# Substitutions in a minibinder against a head-tail adaptor protein

The target is a head-tail adaptor protein from Xanthomonadales.

Target sequence: MSSPLDPAFEAAHDALFAVFGEPAIVRRGRRPPVPVRVVITYNVAELGDYSQGFARVTTVKFRNPEWRPRAGDVLHVPGGRFRIERIVVDDGFVTETVLHG

Starting binder sequence: MIIASIYKNKKGELVMSLEFPDGSAFTLTIRKDGSKEIREINIEGFSEEKAEAAKEYLEMISPEMLERYLKELRR

Predicted complex (target, then binder):
Amino acid sequence: MSSPLDPAFEAAHDALFAVFGEPAIVRRGRRPPVPVRVVITYNVAELGDYSQGFARVTTVKFRNPEWRPRAGDVLHVPGGRFRIERIVVDDGFVTETVLHG
Amino acid sequence: MIIASIYKNKKGELVMSLEFPDGSAFTLTIRKDGSKEIREINIEGFSEEKAEAAKEYLEMISPEMLERYLKELRR
């Protein structure tokens, strides 16, 4: 069983950000925009049992020390401008969010 | 860009596949007994650095994380 606080777990995330991370700009309300490095994943997740269809959801991972996202934050990437809808997972080091789509 | 496919197969095993634009993919299967298998698909020409990062990430994935993904991404 792996732990979010395990050094190997942290190292795996660091490698993920280093290799797959993309530059972005995040904004909260009227505060100054903040440059961040994020990992964007286009998810296709099966609904219910087999053959019931799939959810297609874009998620974005943030490193918590750099920026800990909240619903309502606005993310700017080369592909467009997106509002953060909700948090999927926050393990203390990395927060993964769903972009409003 | 990473495309992640998340599902339960017919044997009830949890599957997470990371797929990339060039057709390369890395598929994690977590069996009912908790054992893990990672298969590499069409990785000819894929960066070794990216492959190592993808596999390292999949190795940390737990059954609990995948069940949470299936629950939360459906909302």
């Amino acid at each position: 069983m792996s732990s979010p606080l395990d050094p190997a777990f942290e190292a795996a995330h660091d490698a993920l950000f280093a290799v797959f991370g993309e530059p972005a700009i995040v904004r909260r309300g009227r505060r100054p925009p903040v440059p961040v490095r994020v990992v964007i994943t286009y998810n296709v997740a099966e609904l219910g049992d087999y053959s019931q269809g799939f959810a297609r959801v874009t998620t974005v991972k943030f490193r918590n020390p750099e920026w800990r996202p909240r619903a309502g934050d606005v993310l700017h990437v080369p592909g467009g401008r997106f509002r953060i809808e909700r948090i999927v997972v926050d393990d203390g080091f990395v927060t993964e969010t769903v972009l409003h789509g | 860009m990473i495309i992640a496919s998340i599902y339960k197969n017919k044997k009830g095993e949890l599957v997470m596949s990371l797929e990339f634009p060039d057709g390369s993919a890395f598929t994690l299967t977590i069996r009912k007994d908790g054992s893990k298998e990672i298969r590499e698909i069409n990785i000819e020409g894929f960066s070794e650095e990216k492959a190592e990062a993808a596999k390292e990430y999949l190795e940390m994935i737990s059954p609990e994380m995948l069940e949470r993904y299936l629950k939360e991404l459906r909302r």

Every binding outcome here is computed from a structure that is itself predicted, so neither is a measurement.

## Phenylalanine in place of Gly12, methionine in place of Ala54

The binder's Gly12 has no regular partner, while its Ala54, in helix 1, rests against target Phe20. What happens when both grow?

The variant is predicted to bind far more weakly than the starting design, our reference. No reliable complex emerges, so contacts cannot tell us which substitution matters.

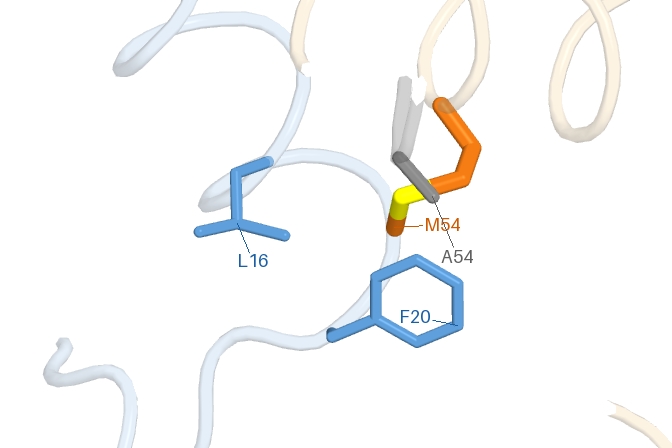
Methionine in place of Ala54 near target Leu16 and Phe20, with the old side chain gray, the new one orange and target residues blue. In every panel, a dashed line is a polar contact in that particular model; the text follows the consensus of the predictions, so the two can differ.

## Leucine in place of Ala4, threonine in place of Ser5 and Ile38, lysine in place of Met60

In binder strand 1, Ala4 forms backbone hydrogen bonds with target Tyr42 and Val44, and Ser5 grazes that valine. Binder Met60 meets target Phe9, while Ile38 lacks a partner. How do these substitutions fare?

They are predicted to impair binding, although Leu4 reaches target Thr41 and Asn43, Thr5 settles against Val44, and Lys60 adds target Ala8. Extra contact need not mean a better fit.

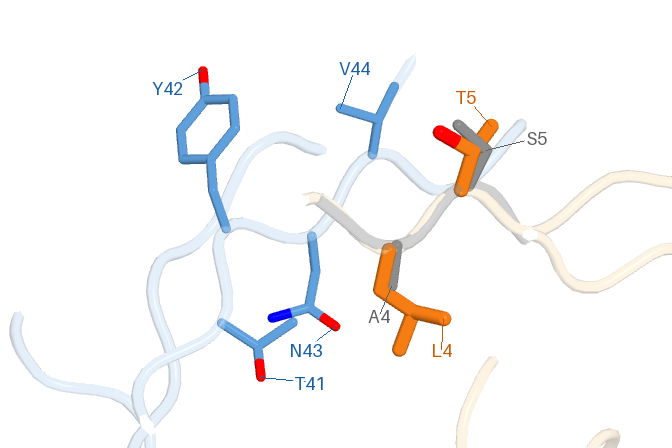
Leucine in place of Ala4 and threonine in place of Ser5, along target Thr41 to Val44.

## Leucine in place of Ala4, lysine in place of Glu56

What if the same leucine in the paired strand accompanies a charge reversal at binder Glu56, which lies against target Ala12?

This design is predicted to bind more weakly. Leu4 keeps the backbone bonds and touches target Asn43, while Lys56 stays on Ala12. Suspicion falls on the recurring leucine, though the charge may contribute.

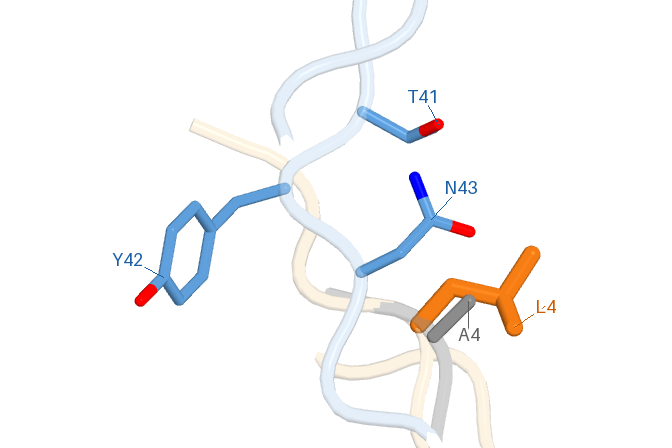
Leucine in place of Ala4, beside target Thr41, Tyr42 and Asn43.

## Leucine in place of Ala4, phenylalanine in place of Lys10 and Leu73, isoleucine in place of Lys50

Binder Ala4 pairs with the target strand, Lys10 meets target Tyr50, Lys50 covers target Val19 and Phe20, and Leu73 touches target Asn43, Ala45 and Val57. Does a more hydrophobic binder suit these surfaces?

Predicted binding is greatly impaired. The binder cannot be placed with confidence, leaving the cause open.

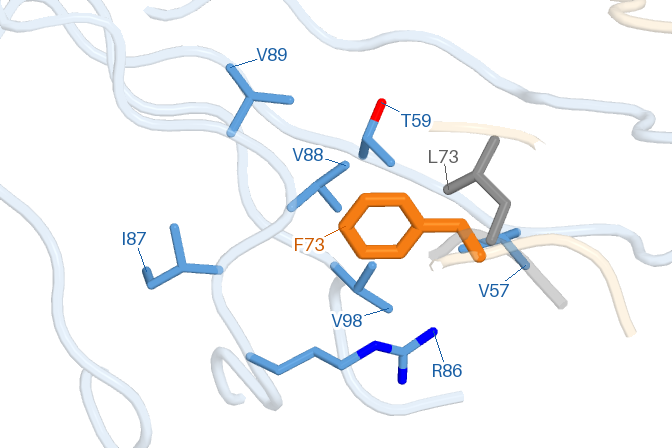
Phenylalanine in place of Leu73, overlaid on the earlier pose near target Val57, Thr59 and Val88.

## Methionine in place of Ile2, tyrosine in place of Ser5

Binder Ile2 touches target Phe20 and Thr41 and pairs with the Tyr42 backbone, while Ser5 hardly reaches target Val44. What do longer side chains do here?

The variant is predicted to bind more tightly and becomes the reference. Met2 gives up target Phe20, but Tyr5 lies against Val44, and binder Met1 gains target Tyr42. An aromatic ring covering valine could reinforce the strand pairing, though neither substitution is tested alone.

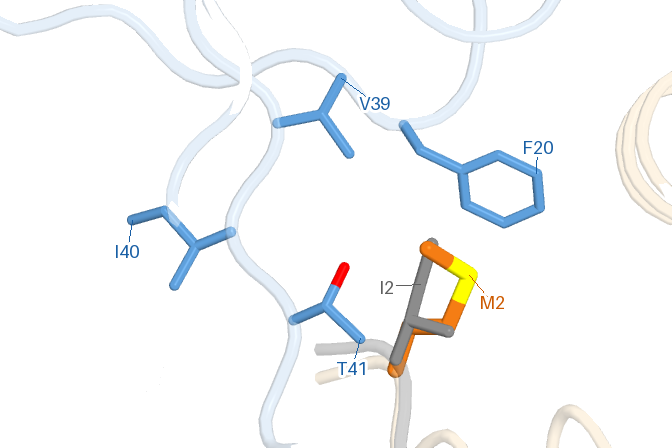
Methionine in place of Ile2, near target Phe20, Val39, Ile40 and Thr41.

## Alanine in place of Glu64, leucine in place of Met65, isoleucine in place of Arg68, phenylalanine in place of Tyr69

In binder helix 2, Glu64 and Met65 lack consistent partners, Arg68 hydrogen-bonds to the target's Val88 backbone, and Tyr69 to target Glu96. How does a less polar helix do?

It is predicted to impair binding severely, with no dependable pose. Neither isoleucine nor phenylalanine can supply those side-chain hydrogen bonds, which may explain the loss.

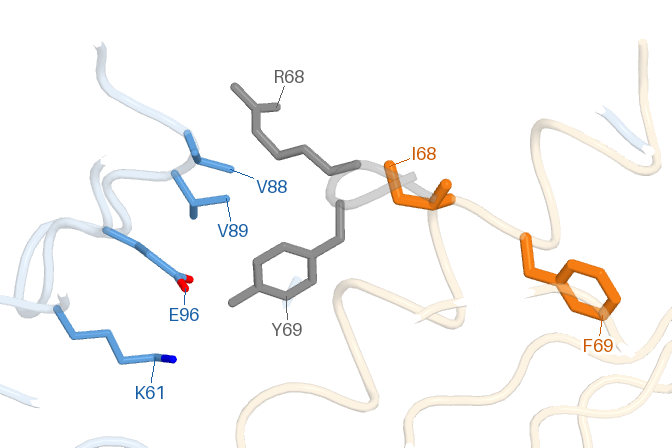
Isoleucine in place of Arg68 and phenylalanine in place of Tyr69, overlaid on the earlier pose near target Val88, Val89 and Glu96.

## Aspartate in place of Glu56, alanine in place of Arg75

Binder Glu56 rests on target Ala12, and Arg75 brushes target Arg86. Does shortening them matter?

Predicted binding is essentially unchanged, so the reference stays. Both replacements only skim those partners, suggesting that these positions are peripheral.

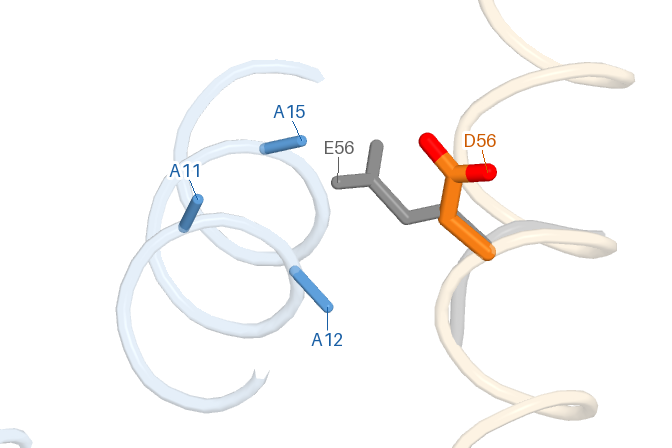
Aspartate in place of Glu56, near target Ala11, Ala12 and Ala15.

## Glutamate in place of Ala4, phenylalanine in place of Ile6

Binder Ala4 and Ile6 pair with the target backbone at Tyr42, Val44 and Glu46, and Ile6 also touches target Ala45. What do a charge and a ring bring?

The design is predicted to bind much more weakly. Phe6 adds target Asn43, and Glu4 forms a salt bridge with target Lys61 but also approaches target Glu96. Repulsion and the cost of stripping water from a carboxylate may outweigh the bridge.

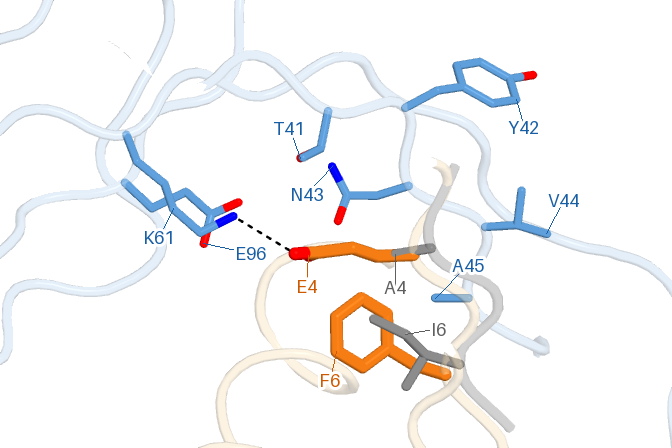
Glutamate in place of Ala4 and phenylalanine in place of Ile6, with target Asn43, Ala45, Lys61 and Glu96.

## Methionine in place of Ile3, leucine in place of Glu72, proline in place of Leu73, lysine in place of Arg74

Binder Ile3 touches target Tyr42, Glu72 meets target Arg86 and Val88, Leu73 sits among target Asn43, Ala45 and Val88, and Arg74 reaches target Leu47. Which way does this round go?

Binding is predicted to be far weaker. Met3 keeps its partner, but binder positions 72 to 74 largely disengage. Proline, which lacks a backbone NH, plausibly distorts the end of helix 2.

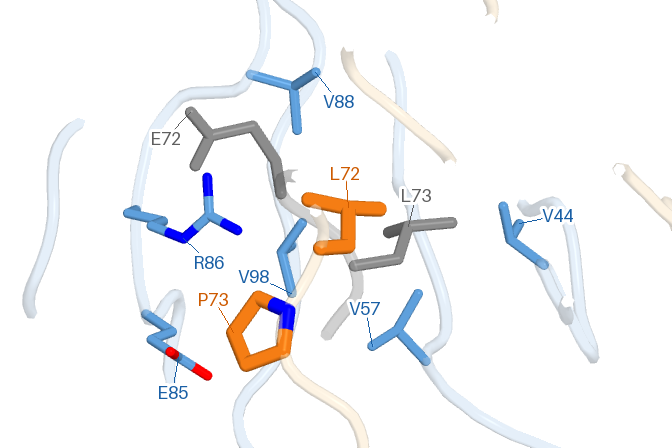
Proline in place of Leu73 and leucine in place of Glu72 near target Val57, Arg86 and Val88, with the old binder overlaid on the new pose.

## Leucine in place of Phe20, glutamine in place of Glu56

The binder's Phe20 touches the target's own Phe20, and Glu56 touches target Ala12. Are the ring and the charge needed?

Apparently not, since predicted binding holds level and the reference stands. Both replacements keep those contacts, so leucine seems an adequate hydrophobic stand-in.

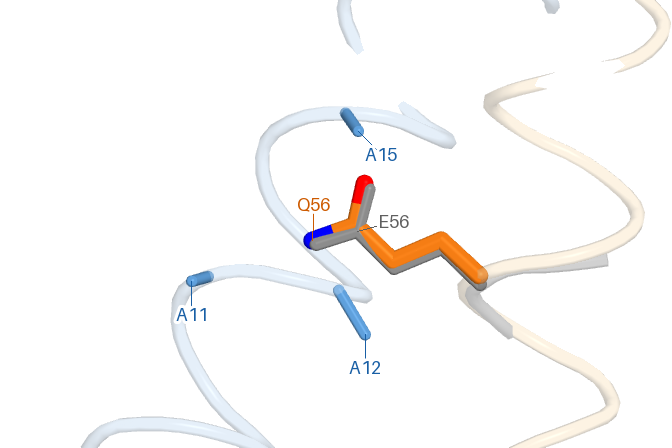
Glutamine in place of Glu56, beside target Ala11, Ala12 and Ala15.

## Leucine in place of Ala4, methionine in place of Glu72

Binder Ala4 sits in the paired strand, while Glu72 leans on target Val88 and has a backbone hydrogen bond with target Arg86. What follows from this pair of substitutions?

They are predicted to impair binding. Met72 preserves both contacts, whereas Leu4 presses on target Thr41 and Asn43, and binder Met2 loses Thr41. Crowding at position 4 is a reasonable inference.

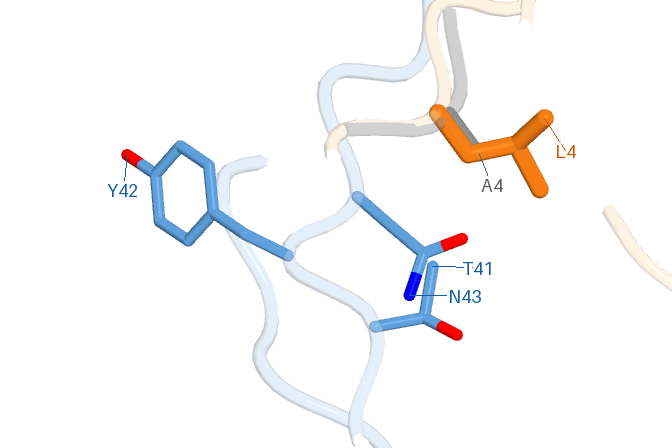
Leucine in place of Ala4, against target Thr41, Tyr42 and Asn43.

## Isoleucine in place of Ala4, alanine in place of Glu49, arginine in place of Tyr57, tyrosine in place of Leu73

Besides strand-paired Ala4, this round alters binder Glu49 on target Val19, Tyr57 on target Leu16 and Lys61, and Leu73 on target Asn43, Ala45 and Val88. Where does the balance fall?

The variant is predicted to bind more weakly. Tyr73 gains hydrogen bonds to target Asn43 and Glu96, but Arg57 trades a hydrogen bond to Lys61 for a like-charge encounter. That repulsion, or bulk at position 4, may dominate.

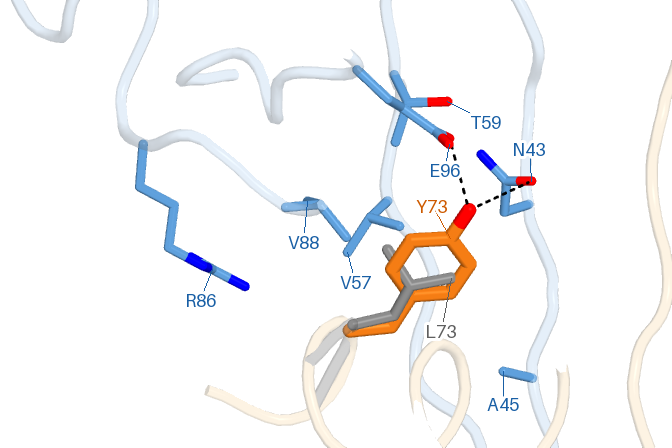
Tyrosine in place of Leu73, among target Asn43, Val57, Thr59, Val88 and Glu96.

## Leucine in place of Phe20, tyrosine in place of Glu56, asparagine in place of Glu72, lysine in place of Arg74

These binder residues rest on target Phe20, Ala12, Val88 and Leu47, respectively. Does replacing them all shift anything?

Predicted binding stays about the same, and the reference is kept. Tyr56 adds target Ala11, Asn72 hydrogen-bonds to the Val88 backbone, and Lys74 retains Leu47. Reduced contact between helix 1 and target Val19 may offset the gains.

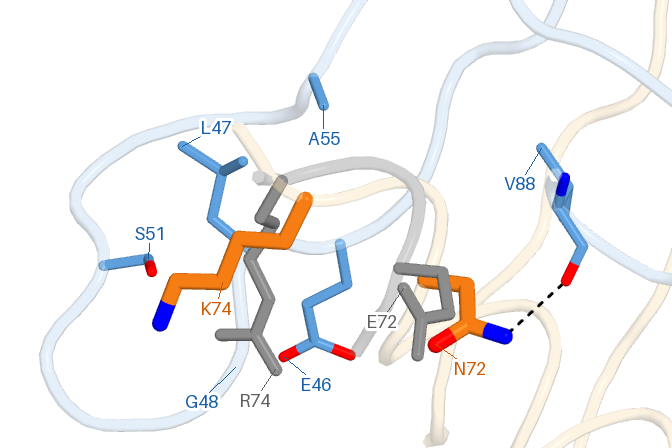
Lysine in place of Arg74 and asparagine in place of Glu72, near target Glu46, Leu47 and Val88.

## Leucine in place of Ile6, serine in place of Met60, arginine in place of Glu72, methionine in place of Arg74

Binder Ile6 touches target Ala45, Met60 covers target Phe9 and His13, Glu72 meets target Arg86 and Val88, and Arg74 reaches target Leu47. What would you expect?

This design is predicted to bind more tightly, and all four substitutions enter the reference. Met74 spreads across target Ala45, Glu46, Leu47, Gly53 and Phe54, while Arg72 hydrogen-bonds to the target backbone at Ile87 and Val88. Leu6 adds target Asn43, and Ser60 keeps Phe9. Flexible methionine probably suits that largely nonpolar patch, and arginine offers donors to backbone carbonyls, but the credit cannot be divided.

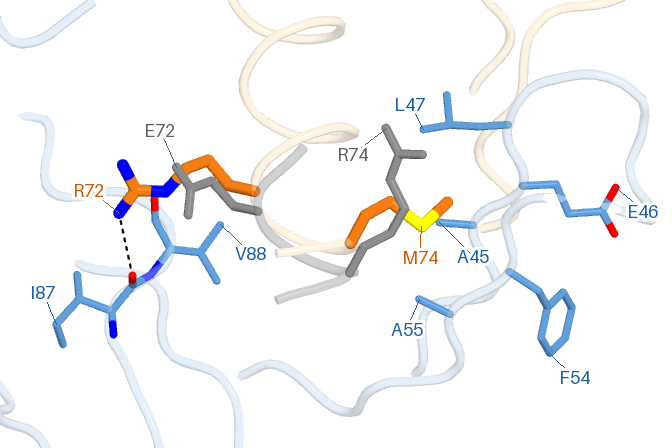
Methionine in place of Arg74 and arginine in place of Glu72, with target Ala45, Leu47, Phe54, Ile87 and Val88.

## Glutamate in place of Tyr57, tyrosine in place of Met65

Binder Tyr57 lies against target His13 and Leu16 and hydrogen-bonds to target Lys61, while Met65 touches target Phe9. How does an acid do near that lysine?

The pair is predicted to impair binding. Glu57 retains only Leu16 and forms no salt bridge, and Tyr65 shifts to target Val89. The lost ring at position 57 likely supplies both reach and packing.

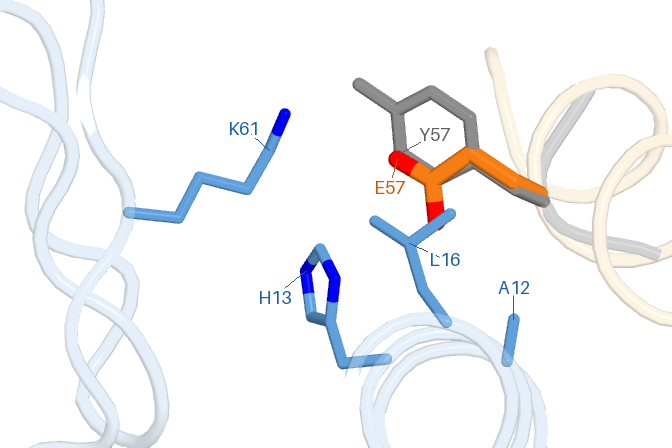
Glutamate in place of Tyr57, near target His13, Leu16 and Lys61.

## Serine in place of Ala4 and Met74, phenylalanine in place of Tyr5, glutamate in place of Arg72

Binder Ala4 and Tyr5 engage the target strand around Val44, Arg72 bonds to target Ile87 and Val88, and Met74 covers the target's Leu47 patch. What if both regions change together?

The variant is predicted to bind far more weakly. It adopts a different pose, with positions 4, 5 and 74 disengaged and Glu72 skimming target Met1 and Asp91 to Phe93. Two anchors may have been weakened at once.

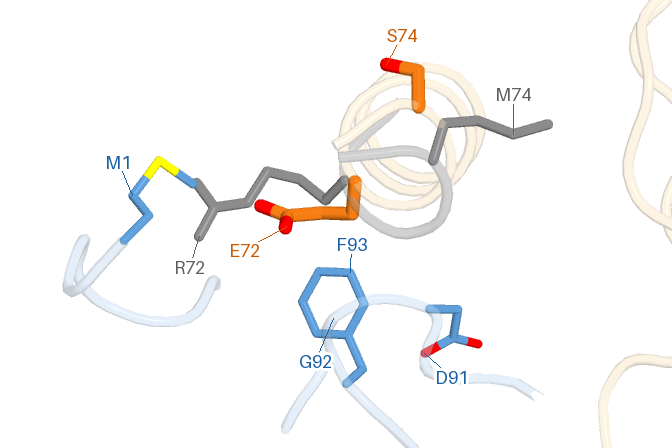
Serine in place of Met74 and glutamate in place of Arg72, with target Met1 and Asp91 to Phe93 and the old binder overlaid on the new pose.

## Glutamine in place of Tyr7, leucine in place of Lys50, asparagine in place of Tyr57, tyrosine in place of Ser60

Binder Tyr7 grazes target Glu46, Lys50 covers target Val19 and Phe20, Tyr57 spans target His13, Leu16 and Lys61, and Ser60 meets target Phe9. Can helix 1 carry its ring one turn further along?

Together these substitutions are predicted to impair binding greatly. No trustworthy complex shows why, although the result fits the other losses of Tyr57.

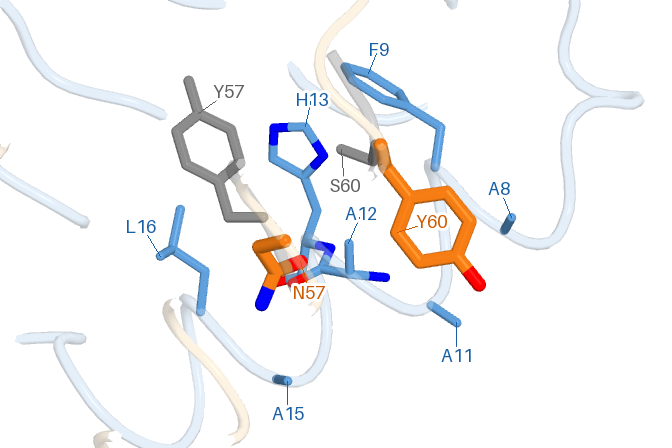
Asparagine in place of Tyr57 and tyrosine in place of Ser60, overlaid on the earlier pose near target Phe9, His13 and Leu16.

## What this target wants from a binder

The best design carries Met2, Tyr5, Leu6, Ser60, Arg72 and Met74. It has a confidently modelled interface and is predicted to bind far more tightly than the start.

Final sequence: MMIAYLYKNKKGELVMSLEFPDGSAFTLTIRKDGSKEIREINIEGFSEEKAEAAKEYLESISPEMLERYLKRLMR

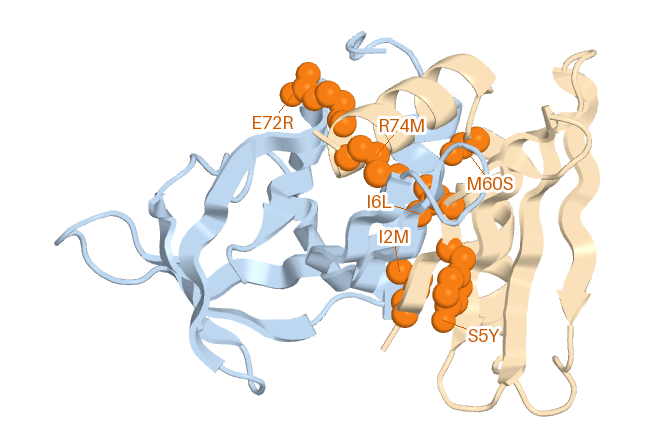
The final complex, with the target pale blue, the binder pale orange and side chains that differ from the start as orange spheres.

The predictions favor a binder whose positions 2, 4 and 6 pair with the target backbone at Tyr42, Val44 and Glu46, with tyrosine at 5 covering Val44. Position 4 appears best left as alanine, since every design with leucine, isoleucine, glutamate or serine there is predicted to bind more weakly, though always alongside other substitutions.

In helix 1, they favor Tyr57, whose ring and hydroxyl reach target His13, Leu16 and Lys61, while position 56 accepts several side chains. In helix 2, they favor Tyr69 bonding to target Glu96, arginine at 72 addressing the target backbone, leucine at 73 against target Val57 and Val88, and methionine at 74 on the patch around target Leu47 and Phe54. They argue against bulk or negative charge at 4, charged or short side chains at 57, proline at 73, and stripping the hydrogen-bonding groups from 68 and 69.